Biochemist: Which surface does the nanobody cover on this target, the phage head closure protein from Myroides?

Target sequence: MAVRKPYIGQMDRKIKILKVVNSKDRVGQEKSIIEVYSEPWAKLHSDFGSEDIDMAVMSSVSRVYVIRWRSDIERDGFKMLIEDCGVRYNVVSVSQLGRRSHLILKCVNEQ

Starting nanobody: DVQLQASGGGSVQAGGSLRLSCVASQNTLSKYVMGWYRQVPGSQRERVALITNRAAYYAGSVEGRFTISRDNAKNSIYLQMNNLKPEDSAVYYCRATRRELYWGQGTQVTVSS

The predicted pose of the binder on its target:
């Protein structure tokens, strides 16, 4: 199934969007700090149906989330992480769903 | 903790190629999403490529020119960079991600016109 614009009630899980902040303190070594940037409501979109692209697409992304549109996440979301129920994902794609309506966040973990 | 060591940077002319390598200190590379990032002075690090156990992902500006690969037996990832352009000049870093993030030391890539 293609990703569709969700109704408000379909956005029923709260996720954490995490930003990576590089430490400026050179005490010993440079290290990135992960901070909670935002905790929006999201829809966890099930993968596409069982078409022949499913084998490649399903193996290439772990989760697809839909959130309401925000310019900051559209601009910078691809460098951020998502945490959902204690599991962290790397955002690999941010795209619009509708004009300034919603954002589709495709993400992966180590699997 | 995992320690990462990147190498293979250098100077090349536009249109040239380089191959970066990143070796991990432990034989656990498959537990991480691995990636290459780059940074020019005054900017934040930007993602160039990521690789999981299943697939690779690229920034649009490098797609078709760069290839990330993984060799779990050698505990290494690579970035093959072809058709280099001056705007590819940056310090390149490898990164391992699972719960926390670990960075390698930077390796400088300089592409002259």

Structural biologist: It lies across several strands, neighbouring loops and a bit of helix. The binder's CDR3 meets target V20, I34 and R88, its CDR1 and CDR2 cover S60, V92 and V108 through Q111, and its framework reaches E30 and K79. Numbering is sequential along each chain, with no antibody scheme. All structures and binding outcomes here are computed, and none is measured.

Biochemist: What happens with R54K in CDR2 and T97E in CDR3?

Structural biologist: Predicted affinity increases, making this mutant the reference. Binder T97 only grazed target N90, whereas E97 hydrogen-bonds to it and forms a salt bridge with R88. Binder 54 moves from target S59 and Q111 to S60 and E110. The new charge pair is a plausible cause, but both mutations arrive together and the pose shifts.

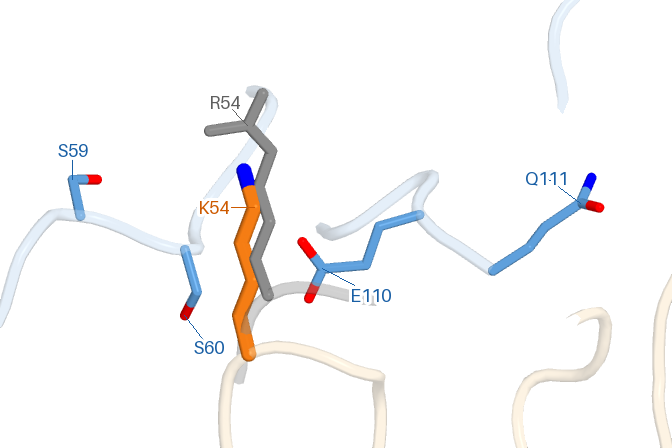
R54K near target S59, S60, E110 and Q111, with the old side chain gray, the new one orange and target residues blue. The close-ups each come from a single predicted structure, whose polar contacts are dashed; the description keeps to bonds found in a majority of the models.

Biochemist: And A55R and Y57N in CDR2, with R99W in CDR3?

Structural biologist: Predicted binding is weaker. Binder R55 adds hydrogen bonds to the target backbone at S59 and V61, and N57 keeps tyrosine's partners. However, W99 loses the backbone hydrogen bond to target R88, and as the pose shifts, binder E46 loses its salt bridge to target K79. Those losses may outweigh the gains.

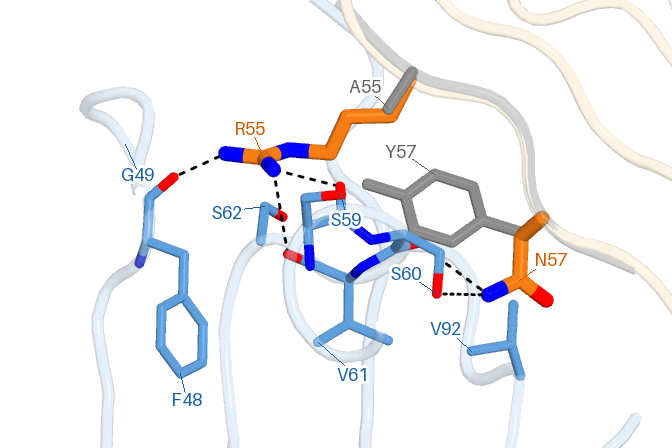
Y57N and A55R near target S59, S60, V61 and V92, with the old binder laid onto the new pose.

Biochemist: What about E97Y with L101I, both in CDR3?

Structural biologist: This mutant is far less likely to bind, by the model, and has no reliable placement. Tyrosine cannot replace the charge binder E97 offered target R88, and isoleucine may fit differently where L101 touched target V20, S32 and I34. The pair cannot separate these effects.

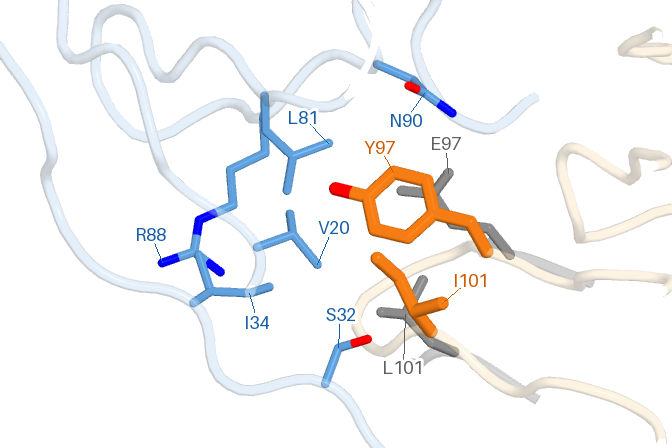
L101I and E97Y near target V20, I34, R88 and N90.

Biochemist: Suppose we combine S30Q in CDR1 with K54E and Y57S.

Structural biologist: That is expected to hurt badly, and the docking becomes uncertain. K54E puts an acid beside target E110, while Y57S removes a ring lying on target V92 and V108. Either could matter. Binder S30 only brushed target Q111.

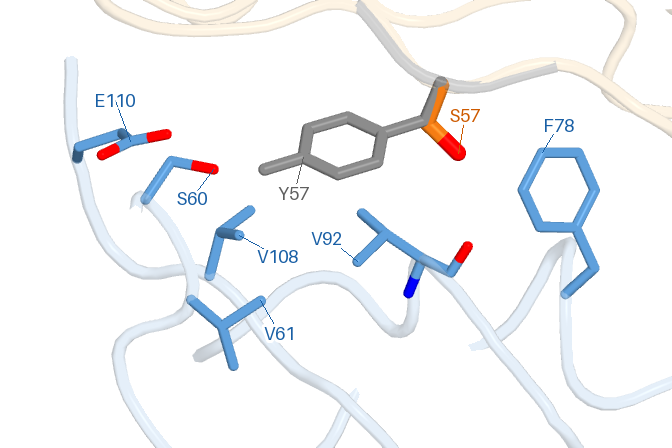
Y57S, laid onto the earlier pose, near target S60, V92 and V108.

Biochemist: How does V33F in CDR1 fare alone?

Structural biologist: Predicted binding is stronger, and this becomes the reference. Binder V33 hardly reached the target, but phenylalanine lies against V108, N109, E110 and Q111. The larger ring probably fills spare room, outweighing binder T52's lost contacts with target E110.

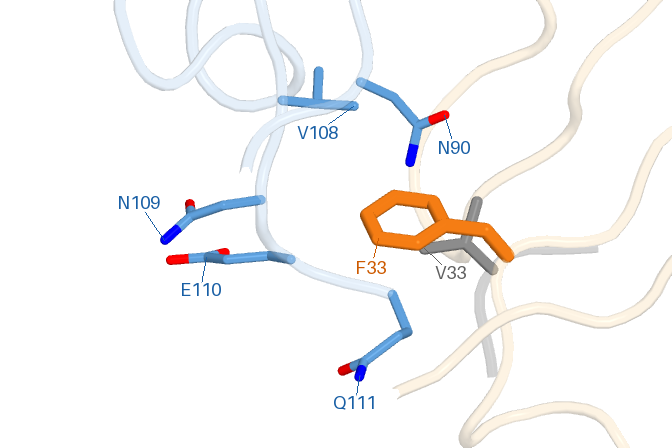
V33F near target V108, N109, E110 and Q111.

Biochemist: And E97Y by itself?

Structural biologist: Predicted affinity decreases sharply, with no dependable binding mode. This mutation alone is enough, suggesting that binder E97's salt bridge to target R88 and hydrogen bond to N90 anchor the interface. A bulky, neutral ring seems a poor substitute.

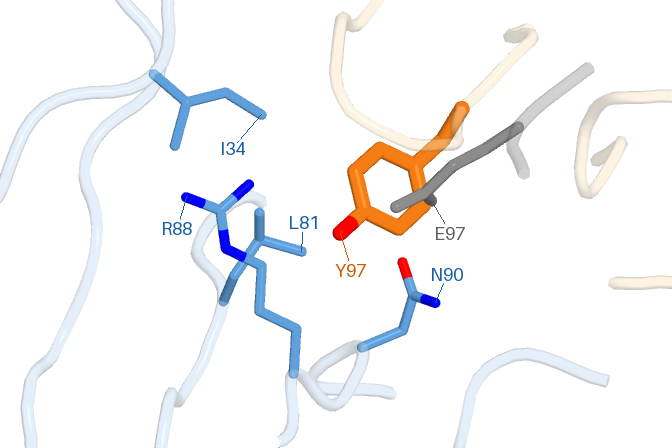
E97Y near target R88 and N90.

Biochemist: What do K31D in CDR1, Y57F and L101F do together?

Structural biologist: Predicted binding is about the same, so the reference stays. Binder 31 loses its backbone hydrogen bond to target Q111. Without the hydroxyl, binder F57 gives up a hydrogen bond to target S60 but touches V61 and V108 as well as F78 and V92. Binder F101 keeps leucine's partners.

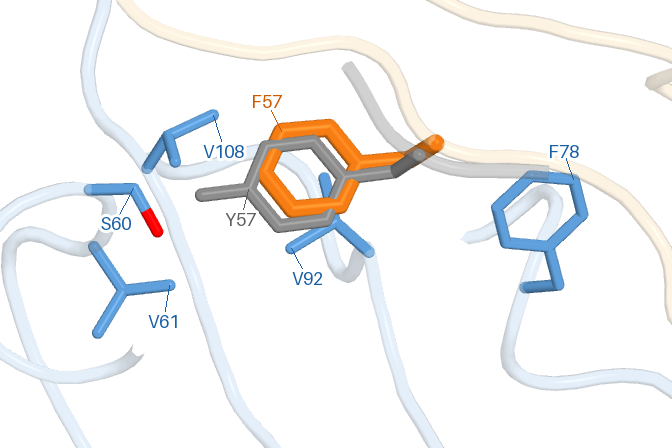
Y57F near target S60, V61, F78, V92 and V108.

Biochemist: How about Y58M in CDR2, with E97F and L101Y?

Structural biologist: Predicted binding is much weaker, and no trustworthy complex emerges. A ring again replaces the acid facing target R88, which could suffice. Binder Y58 skimmed target F78 and L101 lay on target V20 and I34, but those mutations' shares are unknown.

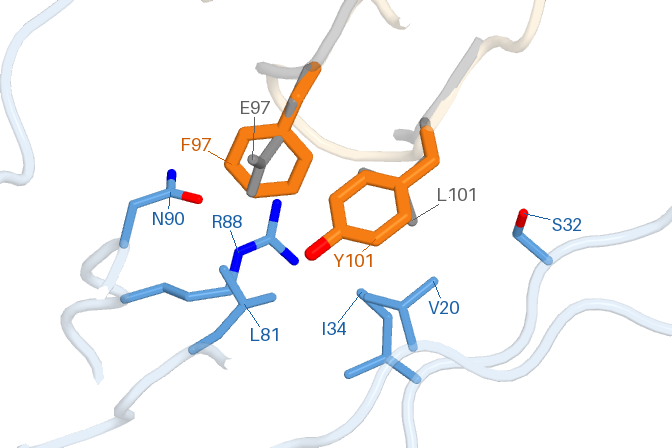
L101Y and E97F, laid onto the earlier pose, near target V20, I34, R88 and N90.

Biochemist: What does K31D do alone?

Structural biologist: Predicted affinity is essentially unchanged, and the lysine stays. The backbone hydrogen bond to target Q111 fades to a light touch, while binder R45 gains one to target K79. The charge at binder 31 seems unimportant.

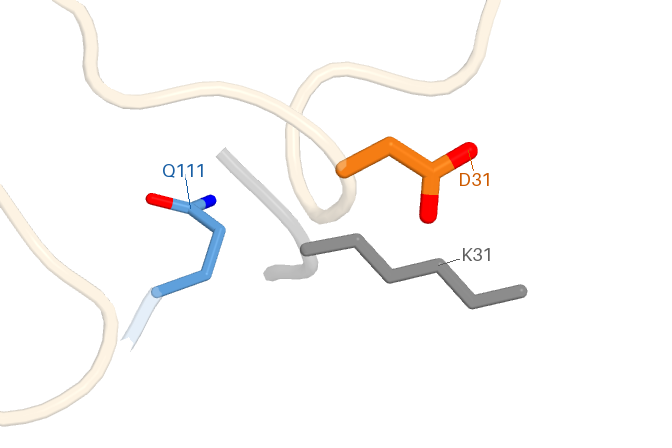
K31D near target Q111.

Biochemist: And K54T?

Structural biologist: It is expected to hurt greatly, leaving the placement unresolved. In this reference, binder K54 rests on target S60 and forms a salt bridge with E110. Threonine is short and neutral, so length, positive charge or both probably matter.

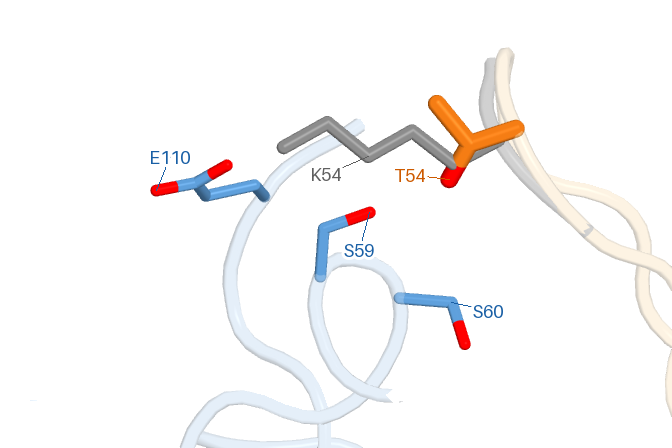
K54T, laid onto the earlier pose, near target S59, S60 and E110.

Biochemist: What comes of Y58A?

Structural biologist: By the model, it is much less likely to bind. Both side chains only graze target F78, so direct contacts do not explain this. Binder R45 and E46 lose packing against target N22 and K79 respectively, so the ring may support the nanobody's own shape.

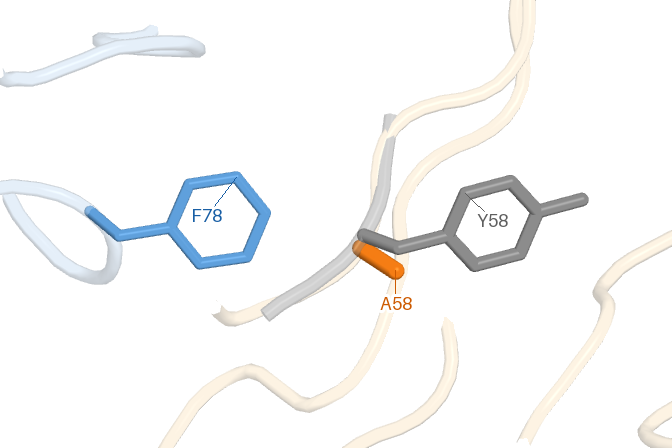
Y58A near target F78.

Biochemist: What if Y57F and L101F come with R95N in CDR3?

Structural biologist: Predicted affinity increases, and all three enter the reference. Binder F57 again covers target V61, F78, V92 and V108, and F101 adds L81 to leucine's partners. Binder R95 only brushed target V20 and N90, and N95 makes no lasting contact. Binder L29 and S30 gain backbone hydrogen bonds to target Q111, while E46 loses its salt bridge to target K79. The two phenylalanines made no net difference alongside K31D, which hints at R95N, but no mutant isolates it.

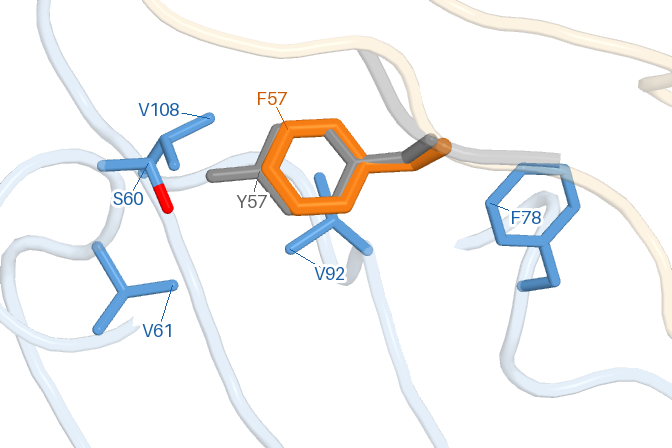
Y57F near target S60, V61, F78, V92 and V108.

Biochemist: How do L50H and N53P in CDR2 fare with F101Y?

Structural biologist: Predicted binding is far weaker, with no convincing pose. Binder L50 lay on target N90, and N53 hydrogen-bonded to target Q111's backbone. Proline restricts the loop and cannot donate a hydrogen bond, while Y101 brings a hydroxyl to a mostly nonpolar patch. Any of the three could be responsible.

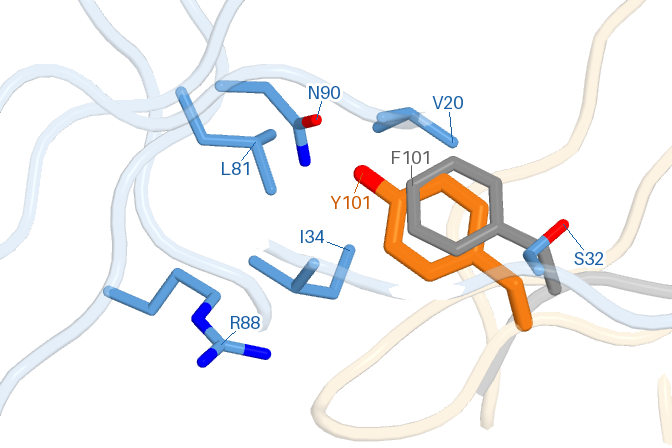
F101Y near target V20, S32, I34 and L81.

Biochemist: And Y32H in CDR1, with Y58F and F101M?

Structural biologist: The mutant is about as likely to bind, by the model, so the reference stands. Binder 32 and 58 still only skim target Q111 and F78. Binder M101 keeps just target V20 of phenylalanine's four partners, so that site appears forgiving. Tolerance of F58 suggests its ring matters more than the hydroxyl.

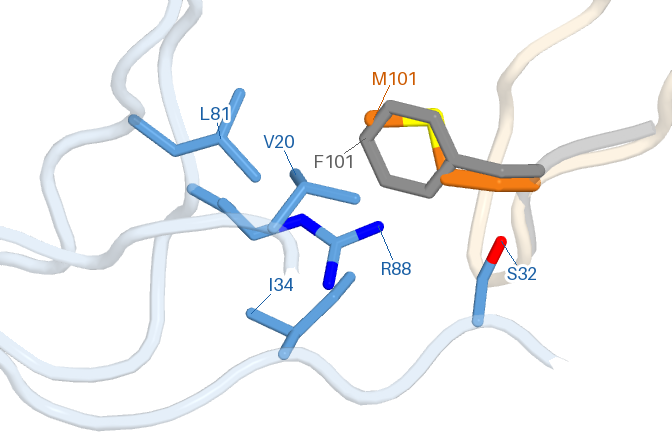
F101M near target V20, S32, I34 and L81.

Biochemist: What does K31D do in this reference?

Structural biologist: Predicted affinity hardly moves, and it is not kept. Binder 31 loses its faint contact with target Q111, and binder S30, T52 and N53 lose contacts there too. Those interactions may be individually dispensable.

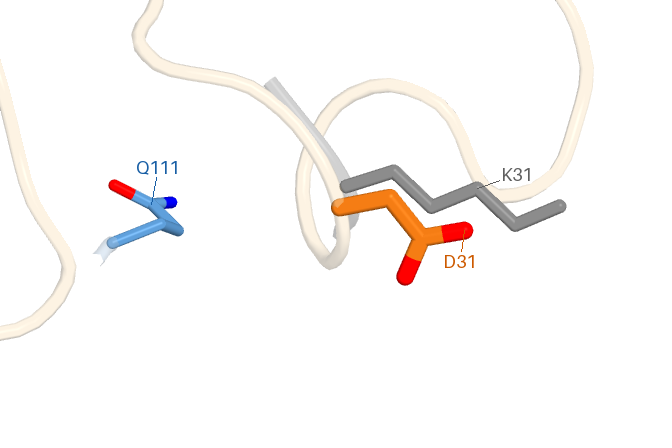
K31D beside target Q111.

Biochemist: What about S30T, F57W and R99W?

Structural biologist: Together they are expected to hurt severely, and the pose is uncertain. Binder S30 and R99 made backbone hydrogen bonds to target Q111 and R88, which new side chains could disturb. Tryptophan may also be too large where binder F57 met target V61, F78, V92 and V108. No single cause can be assigned.

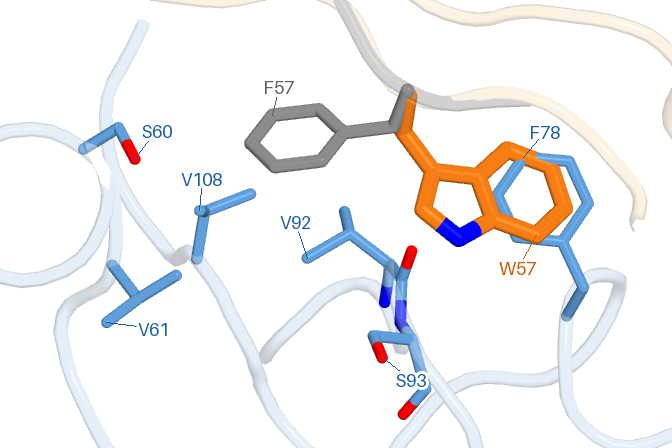
F57W, laid onto the earlier pose, near target V61, F78, V92 and V108.

Biochemist: Which design comes out best overall?

Structural biologist: The one carrying V33F, R54K, Y57F, R95N, T97E and L101F. Its predicted binding is far stronger than the starting nanobody's, and its interface is modelled with confidence.

Final sequence: DVQLQASGGGSVQAGGSLRLSCVASQNTLSKYFMGWYRQVPGSQRERVALITNKAAFYAGSVEGRFTISRDNAKNSIYLQMNNLKPEDSAVYYCNAERREFYWGQGTQVTVSS

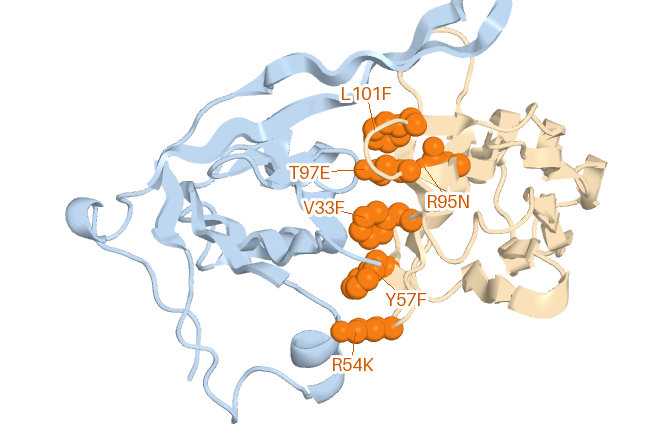
The whole final complex, with the target pale blue, the binder pale orange and side chains differing from the start as orange spheres.

Biochemist: So what does this target want from a binder?

Structural biologist: The predictions favor an acid at binder 97 facing target R88 and N90, and phenylalanine at 33 against target V108 through Q111. They favor a long, positive side chain at binder 54 near target S60, although its salt bridge to E110 is absent from the final model. Binder 58 seems to need a ring despite little contact.

Nonpolar side chains suit binder 57, over target V61, F78, V92 and V108, and binder 101, over target V20, I34 and L81, though neither phenylalanine is shown to help alone. Framework R45, R47 and W103, never varied, hold the target around E30, F78 and N22.

The predictions argue against an aromatic at binder 97, threonine at 54 and alanine at 58. Tryptophan at 99 and tyrosine at 101 are also suspect, but appear only alongside other mutations.